A phenylalanine in a surface loop marked the site: four residues of the starting nanobody's CDR3 rested against it. It belonged to the target, the FKBP-type PPIase domain of trigger factor 2 from Desulfitobacterium hafniense.

Target sequence: GDTVTVDYDCELDGTKFEPVVDYKALLDDSSDTMGFEGQLEGAQKGDILDIKKVLPHDHPQPQIAGKTACFKVTVKKVERIEIL

Starting nanobody: EVQLVESGGRLVRTGGSLRLSCAASGYTSSSYSMGWFRQAPGKEREVVAAIRGSGGSTWYADSVKGRFTISRDNAKNTVYLQMNSLKPEDTAVYYCARILAVARGNPSLPIVDYWGQGTQVTVSS

Predicted complex (target, then binder):
Amino acid sequence: GDTVTVDYDCELDGTKFEPVVDYKALLDDSSDTMGFEGQLEGAQKGDILDIKKVLPHDHPQPQIAGKTACFKVTVKKVERIEIL
Amino acid sequence: EVQLVESGGRLVRTGGSLRLSCAASGYTSSSYSMGWFRQAPGKEREVVAAIRGSGGSTWYADSVKGRFTISRDNAKNTVYLQMNSLKPEDTAVYYCARILAVARGNPSLPIVDYWGQGTQVTVSS
């Protein structure tokens, strides 16, 4: 799996979230393809991606349960992770 | 696969102290914001403390400020909650969480993508 370094902004239902800088995501084959890391699969340095994450209806925070969080993601770096 | 495993919950007397641990695997926890939440019987789960991945800044709910301290040990990929001056109202299941984002102007509304299974803390009189 690769390690992908990104910056992102997030918005949910008009609520803006604090920007995140230098987030390191580990990509592997067991990642949830609908999860945040799974949606970064195949990303390359310089990509700008629109990622959506649908929160479960039974999410313990009822204010956001069942809603879709939208992330605008800038890919800064892709690194191969050696397993050996 | 991201996994969060809490430990350290037990019965303590009022005024006592307890340290909770959250062992993270499948990712580097220092790169993420992490939080501790609690859920008392009949109540909704609430955030009690958070630590940002970048810069390590911390945030606390008013009900625990000055009594609880969140910290991390990057070498062990572990986040801690030190709980001092415990009160019966601190009785709850405590959950570790990975935080993707925190709402601007509302730090009590984080987006969480992974939860631990929880550890029970009971504070007796």

All structures and binding outcomes here were predicted in silico, not measured. Numbering ran sequentially along each chain rather than by an antibody scheme. Each variant was built on the best design so far, the baseline, and compared with it.

The first variant changed alanine 103 to tryptophan and leucine 109 to tyrosine in CDR3. Ala103 had touched that phenylalanine, target Phe17, and Leu109 target Gln63 and Ile64. The pair underperformed in silico. No reliable binding geometry emerged, leaving the cause unclear.

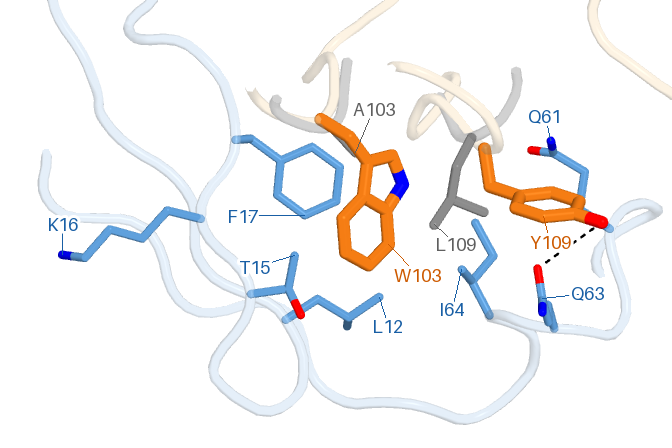
Alanine 103 to tryptophan and leucine 109 to tyrosine (old side chains gray, new orange), near target Phe17, Gln63 and Ile64 (blue). Here and below, any dashes link polar atoms that lie close in one sampled model; the text counts only contacts that most of the models share.

Next came glycine 26 to valine in CDR1 and proline 110 to glutamine in CDR3. Gly26 had grazed target Leu26, while Pro110's backbone hydrogen-bonded to target Gln61. This variant far outperformed the start in silico and became the baseline. Val26 made no lasting contact, Gln110 kept the bond, and binder Ser31 gained contacts with target Tyr23 and Lys24. Removing proline may have relaxed CDR3, but neither change was tested alone.

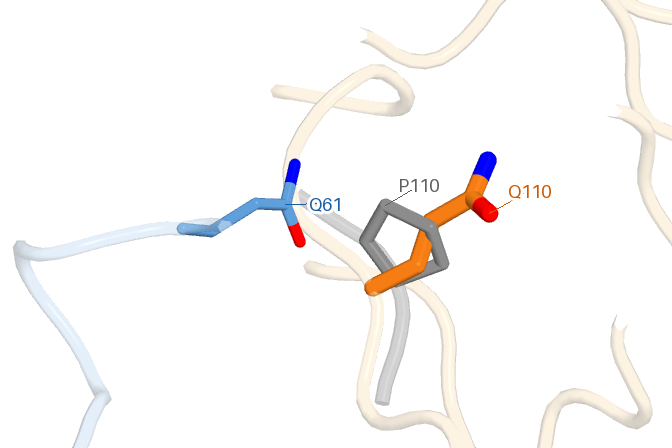
Proline 110 to glutamine, beside target Gln61.

Serine 31 to tyrosine was paired with alanine 103 to methionine. Ser31 had touched target Tyr23 and bonded to Lys24's backbone; Ala103 lay against target Phe17. The result underperformed in silico. Tyr31 met target Asp22 and Lys24 without that bond, and Met103 reached target Thr15 as well as Phe17, perhaps crowding the loop.

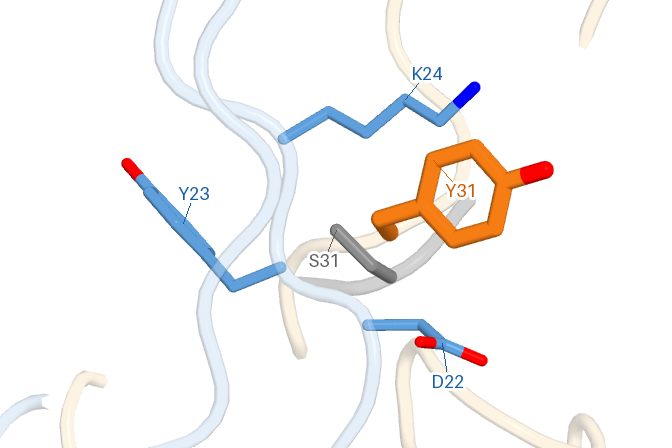
Serine 31 to tyrosine, with target Asp22, Tyr23 and Lys24.

Another variant changed that same serine 31 to arginine, and leucine 109, which rested on target Gln61, Gln63 and Ile64, to aspartate. In silico it underperformed by a wide margin. Arg31 bonded to target Asp22's backbone, while Asp109 scarcely reached the target. Trading nonpolar packing for a charge was a plausible cost.

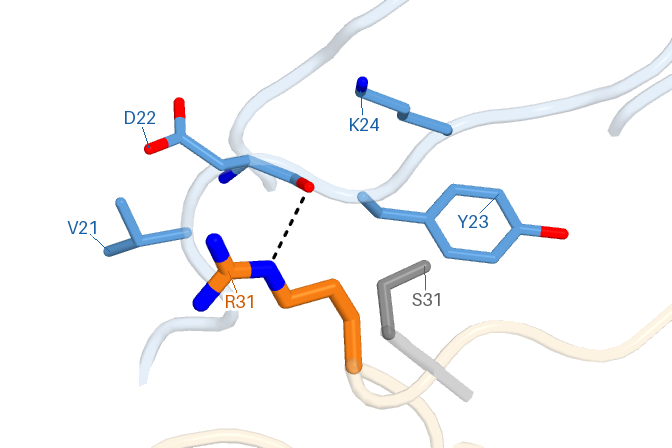
Serine 31 to arginine, along target Val21 to Lys24.

Serine 29 to isoleucine in CDR1 accompanied alanine 103 to phenylalanine. The serine had brushed target Lys24, and the alanine sat on target Phe17. Together they underperformed in silico. Ile29 found no stable partner, and Phe103 touched target Thr15 and Phe17, suggesting again that extra bulk there was unhelpful.

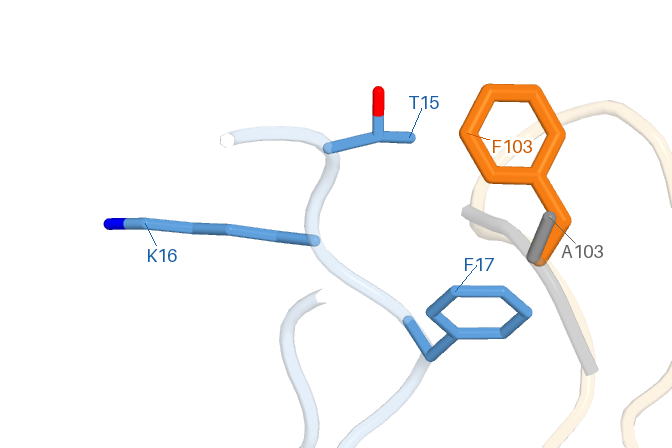
Alanine 103 to phenylalanine, near target Thr15, Lys16 and Phe17.

Arginine 52 to valine in CDR2 came with isoleucine 111 to histidine in CDR3. Arg52 had formed a salt bridge with target Glu18; Ile111 had leaned on target Phe17 and Leu55. The variant underperformed heavily in silico. Its placement was uncertain, though losing the charge pair or putting a polar ring among nonpolar residues could have hurt.

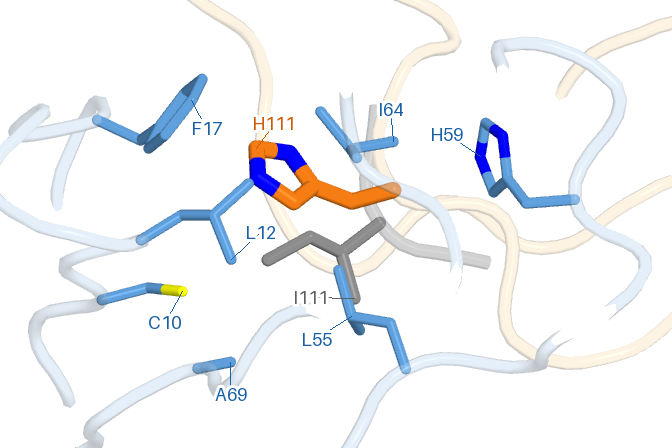
Isoleucine 111 to histidine, among target Cys10, Phe17 and Leu55.

Within CDR3, valine 102 to methionine joined isoleucine 111 to phenylalanine. Val102 had held target Glu18 through packing and a backbone hydrogen bond, while Ile111 touched target Phe17 and Leu55. This pair also greatly underperformed in silico. Met102 kept only the bond, and Phe111 left target Phe17 for Cys10, Ala69 and Phe71, retaining Leu55. Neighboring contacts disappeared, so the loop may have shifted.

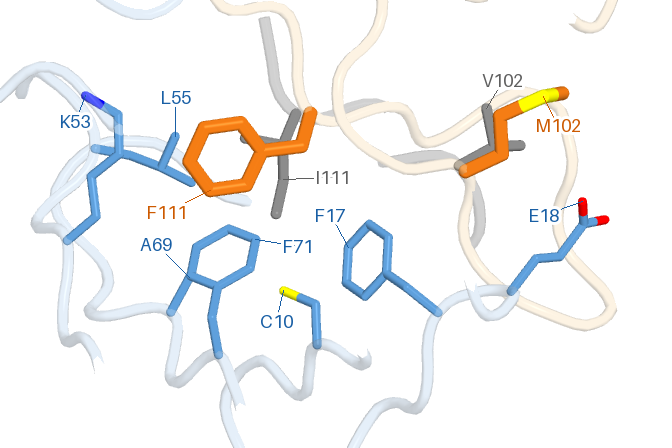
Isoleucine 111 to phenylalanine and valine 102 to methionine, with target Phe17, Glu18, Leu55 and Phe71.

Arginine 52 to tyrosine and alanine 103 to isoleucine replaced partners of target Glu18 and Phe17, respectively. The baseline outperformed this variant in silico. The salt bridge vanished, and although Ile103 still touched target Phe17, binder Arg104 lost its backbone bond to target Lys16. Either loss could have contributed.

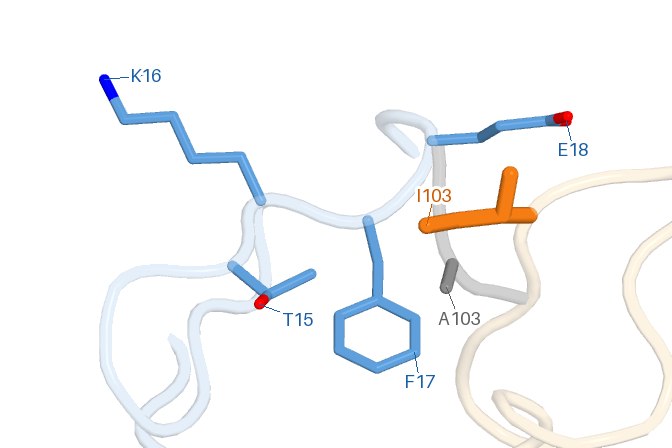
Alanine 103 to isoleucine, along target Thr15 to Glu18.

Valine 102 to phenylalanine was tried with glutamine 110 to tyrosine, at positions whose backbones bonded to target Glu18 and Gln61. The combination underperformed in silico. Phe102 kept its bond but lost valine's packing on Glu18, while Tyr110 added packing on Gln61 and a backbone bond to target His59. These mixed shifts offered no clear explanation.

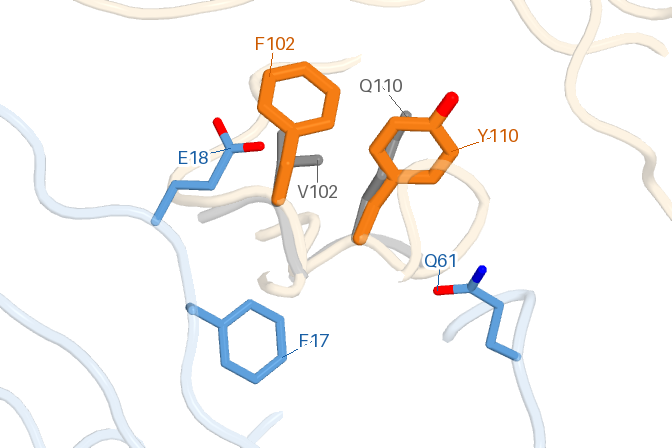
Glutamine 110 to tyrosine and valine 102 to phenylalanine, with target Phe17, Glu18 and Gln61.

The following variant returned valine 26 to glycine and changed serine 31 to tyrosine. Val26 had lacked a stable partner, whereas Ser31 contacted target Tyr23 and Lys24. In silico it roughly matched the baseline. Gly26 stayed unengaged and Tyr31 lay on target Lys24. Both positions seemed tolerant, unless their effects cancelled. Neither change was kept.

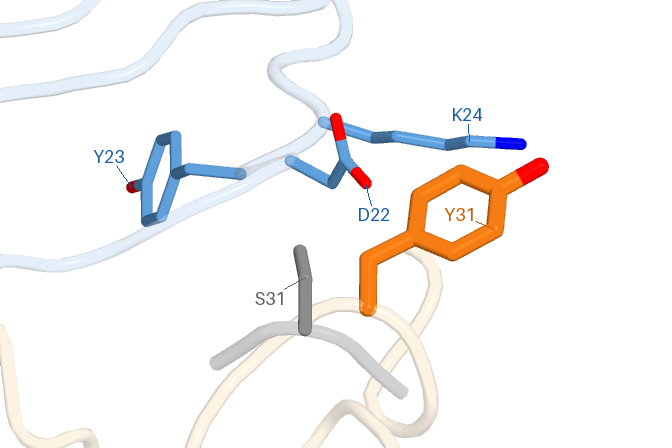
Serine 31 to tyrosine, beside target Asp22, Tyr23 and Lys24.

Valine 102 to phenylalanine reappeared with arginine 104 to threonine. Val102 had contacted target Glu18; Arg104 had touched target Phe17 and paired backbones with Lys16. This variant outperformed the baseline in silico, and both changes were carried forward. Phe102 now packed against target Glu18, while Thr104 kept the pairing and added hydrogen bonds to the backbone of target Lys16 and Glu18. Its short, hydroxyl-bearing side chain plausibly helped fasten the loops together.

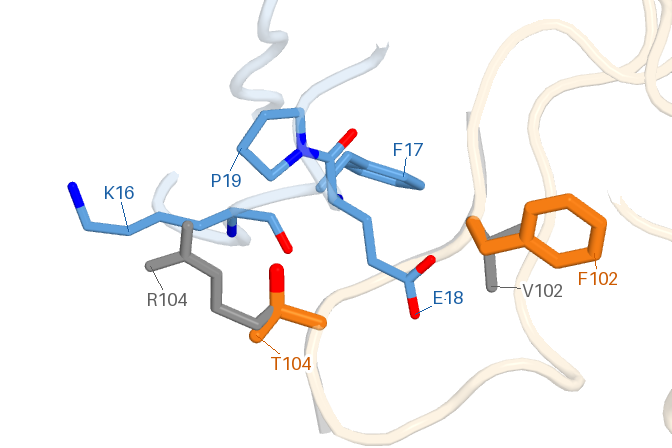
Arginine 104 to threonine and valine 102 to phenylalanine, along target Lys16 to Pro19.

Arginine 52 to asparagine was combined with arginine 98 to glutamate in CDR3. The arginines had formed salt bridges with target Glu18 and Glu37, respectively, and Arg98 also bonded to target Tyr23. In silico, the variant underperformed. Neither replacement held a contact, consistent with these acidic target residues favoring positive partners.

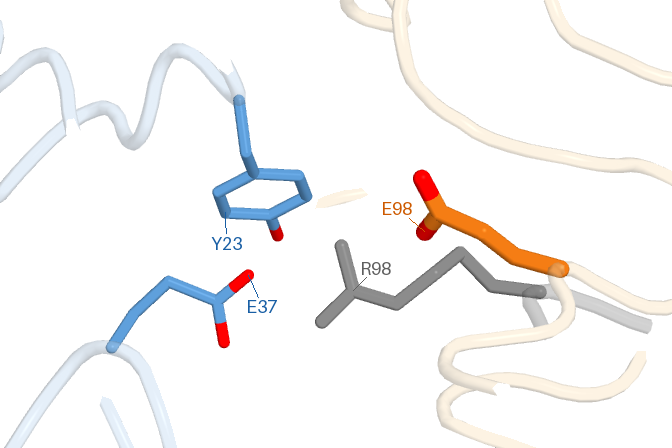
Arginine 98 to glutamate, near target Tyr23 and Glu37.

Then came valine 26 to leucine and phenylalanine 102 to tyrosine. Val26 had skimmed target Leu26, and Phe102 held target Glu18. The pair underperformed in silico. Binder Leu26 merely grazed target Glu37 and Tyr102 preserved the Glu18 interactions, so the contacts did not explain the decline.

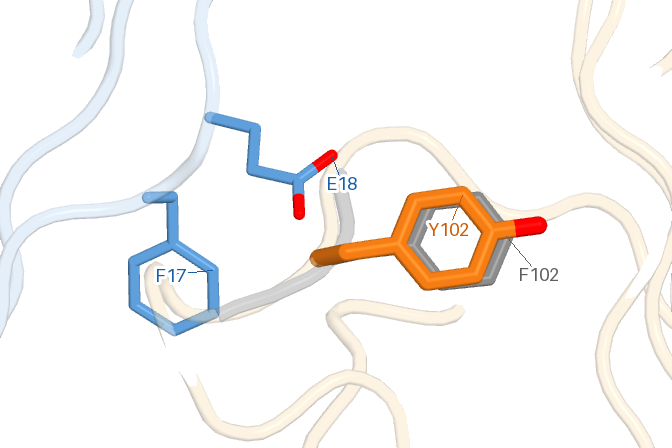
Phenylalanine 102 to tyrosine, beside target Phe17 and Glu18.

Serine 31 to glycine and arginine 52 to threonine altered a partner of target Tyr23 and Lys24 and a partner of target Glu18. This design underperformed the baseline in silico. Gly31 hardly reached Tyr23, Thr52 made no lasting contact, and binder Thr104 lost its bonds to target Lys16. The salt bridge may have steadied that region.

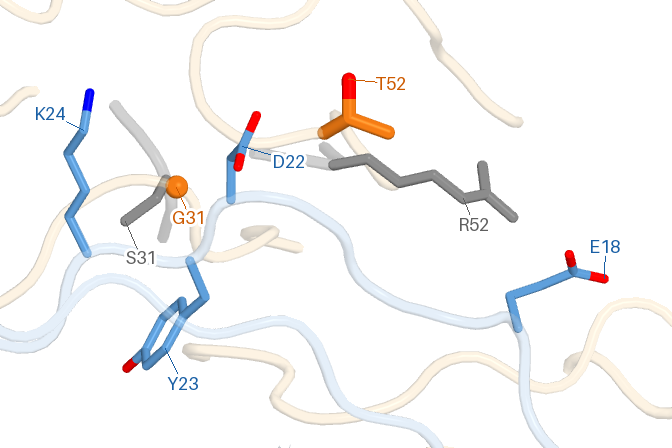
Serine 31 to glycine and arginine 52 to threonine, with target Glu18, Tyr23 and Lys24.

Threonine 104 to lysine went with isoleucine 111 to tyrosine. Thr104 had bonded to target Lys16 and Glu18, and Ile111 touched target Phe17, Leu55 and Phe71. Performance in silico was about level, and the baseline stayed. Lys104 kept the backbone pairing but exchanged the other bonds for packing. Tyr111 packed more widely and bonded to target Met34's backbone, which phenylalanine had not done. Gains and losses may have balanced.

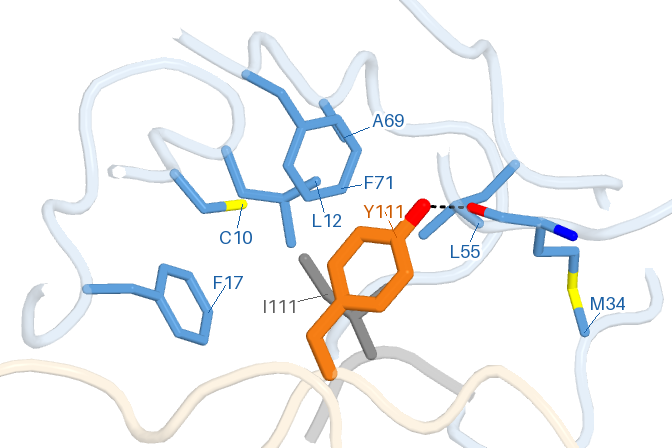
Isoleucine 111 to tyrosine, among target Cys10, Met34, Leu55 and Phe71.

Glycine 53 to leucine in CDR2 was paired with valine 112 to isoleucine in CDR3. Gly53 had no regular partner, and Val112 only brushed target His59. The variant outperformed the baseline in silico and replaced it. Leu53 lay against target Tyr23, while Ile112 packed against target His59 and Pro60 and made a backbone bond to His59. Larger nonpolar side chains probably filled unused space, though their shares were not separated.

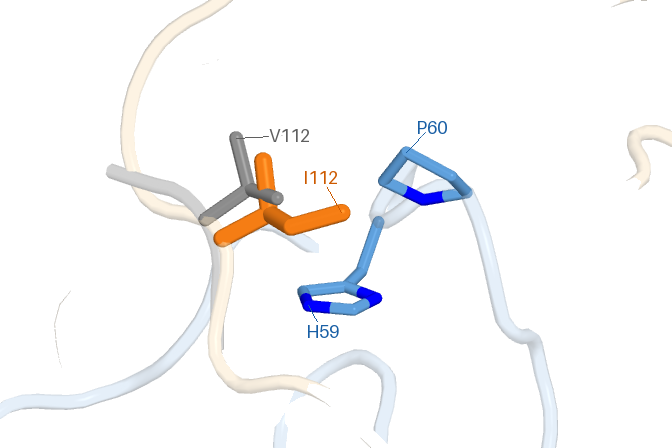
Valine 112 to isoleucine, beside target His59 and Pro60.

Phenylalanine 102 to lysine came with asparagine 106 to serine in CDR3. Phe102 had rested on target Glu18, while Asn106 had no steady partner. The changes underperformed in silico. Ser106 stayed unengaged, and Lys102 kept the backbone bond but neither packed against Glu18 nor formed a salt bridge. An opposite charge apparently did not make up for lost packing.

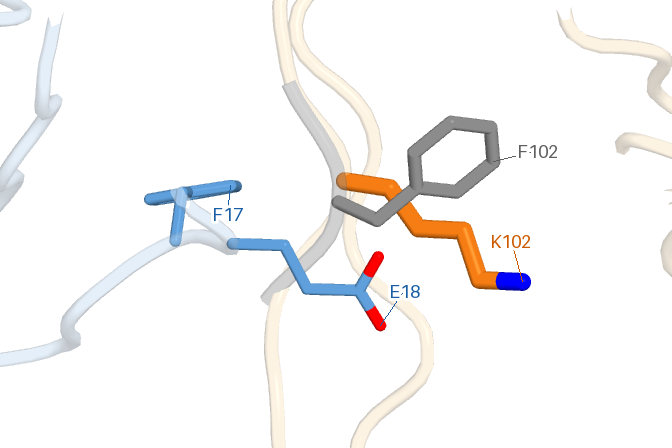
Phenylalanine 102 to lysine, near target Phe17 and Glu18.

The best design overall carried Val26, Leu53, Phe102, Thr104, Gln110 and Ile112. It far outperformed the start in silico, with a confidently predicted interface.

Final nanobody: EVQLVESGGRLVRTGGSLRLSCAASVYTSSSYSMGWFRQAPGKEREVVAAIRLSGGSTWYADSVKGRFTISRDNAKNTVYLQMNSLKPEDTAVYYCARILAFATGNPSLQIIDYWGQGTQVTVSS

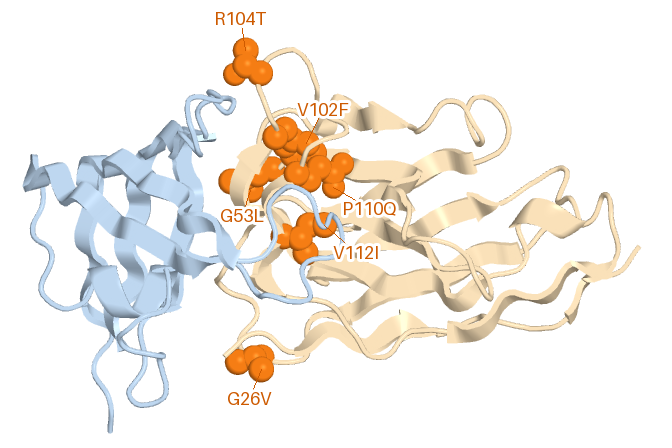
The final complex, with the target pale blue, the binder pale orange and side chains differing from the start as orange spheres.

The predictions favored a CDR3 whose backbone hydrogen-bonded to two target loops, at Lys16 and Glu18 and at His59 and Gln61. Nonpolar binder residues Ala101, Ala103, Leu109 and Ile111 surrounded target Phe17, and binder Leu100 reached target Phe71. Binder Arg52 and Arg98 supplied positive partners for target Glu18 and Glu37.

Because changes came in pairs, preferences at single binder positions remained inferences. The favored combinations had phenylalanine at 102 with threonine at 104, glutamine at 110, and branched nonpolar side chains at 53 and 112, facing target Tyr23, His59 and Pro60. The predictions argued against enlarging Ala103, removing either salt-bridging arginine, or placing charge at 102 or 109. At 111, they supported keeping isoleucine, with tyrosine the only alternative that appeared tolerated.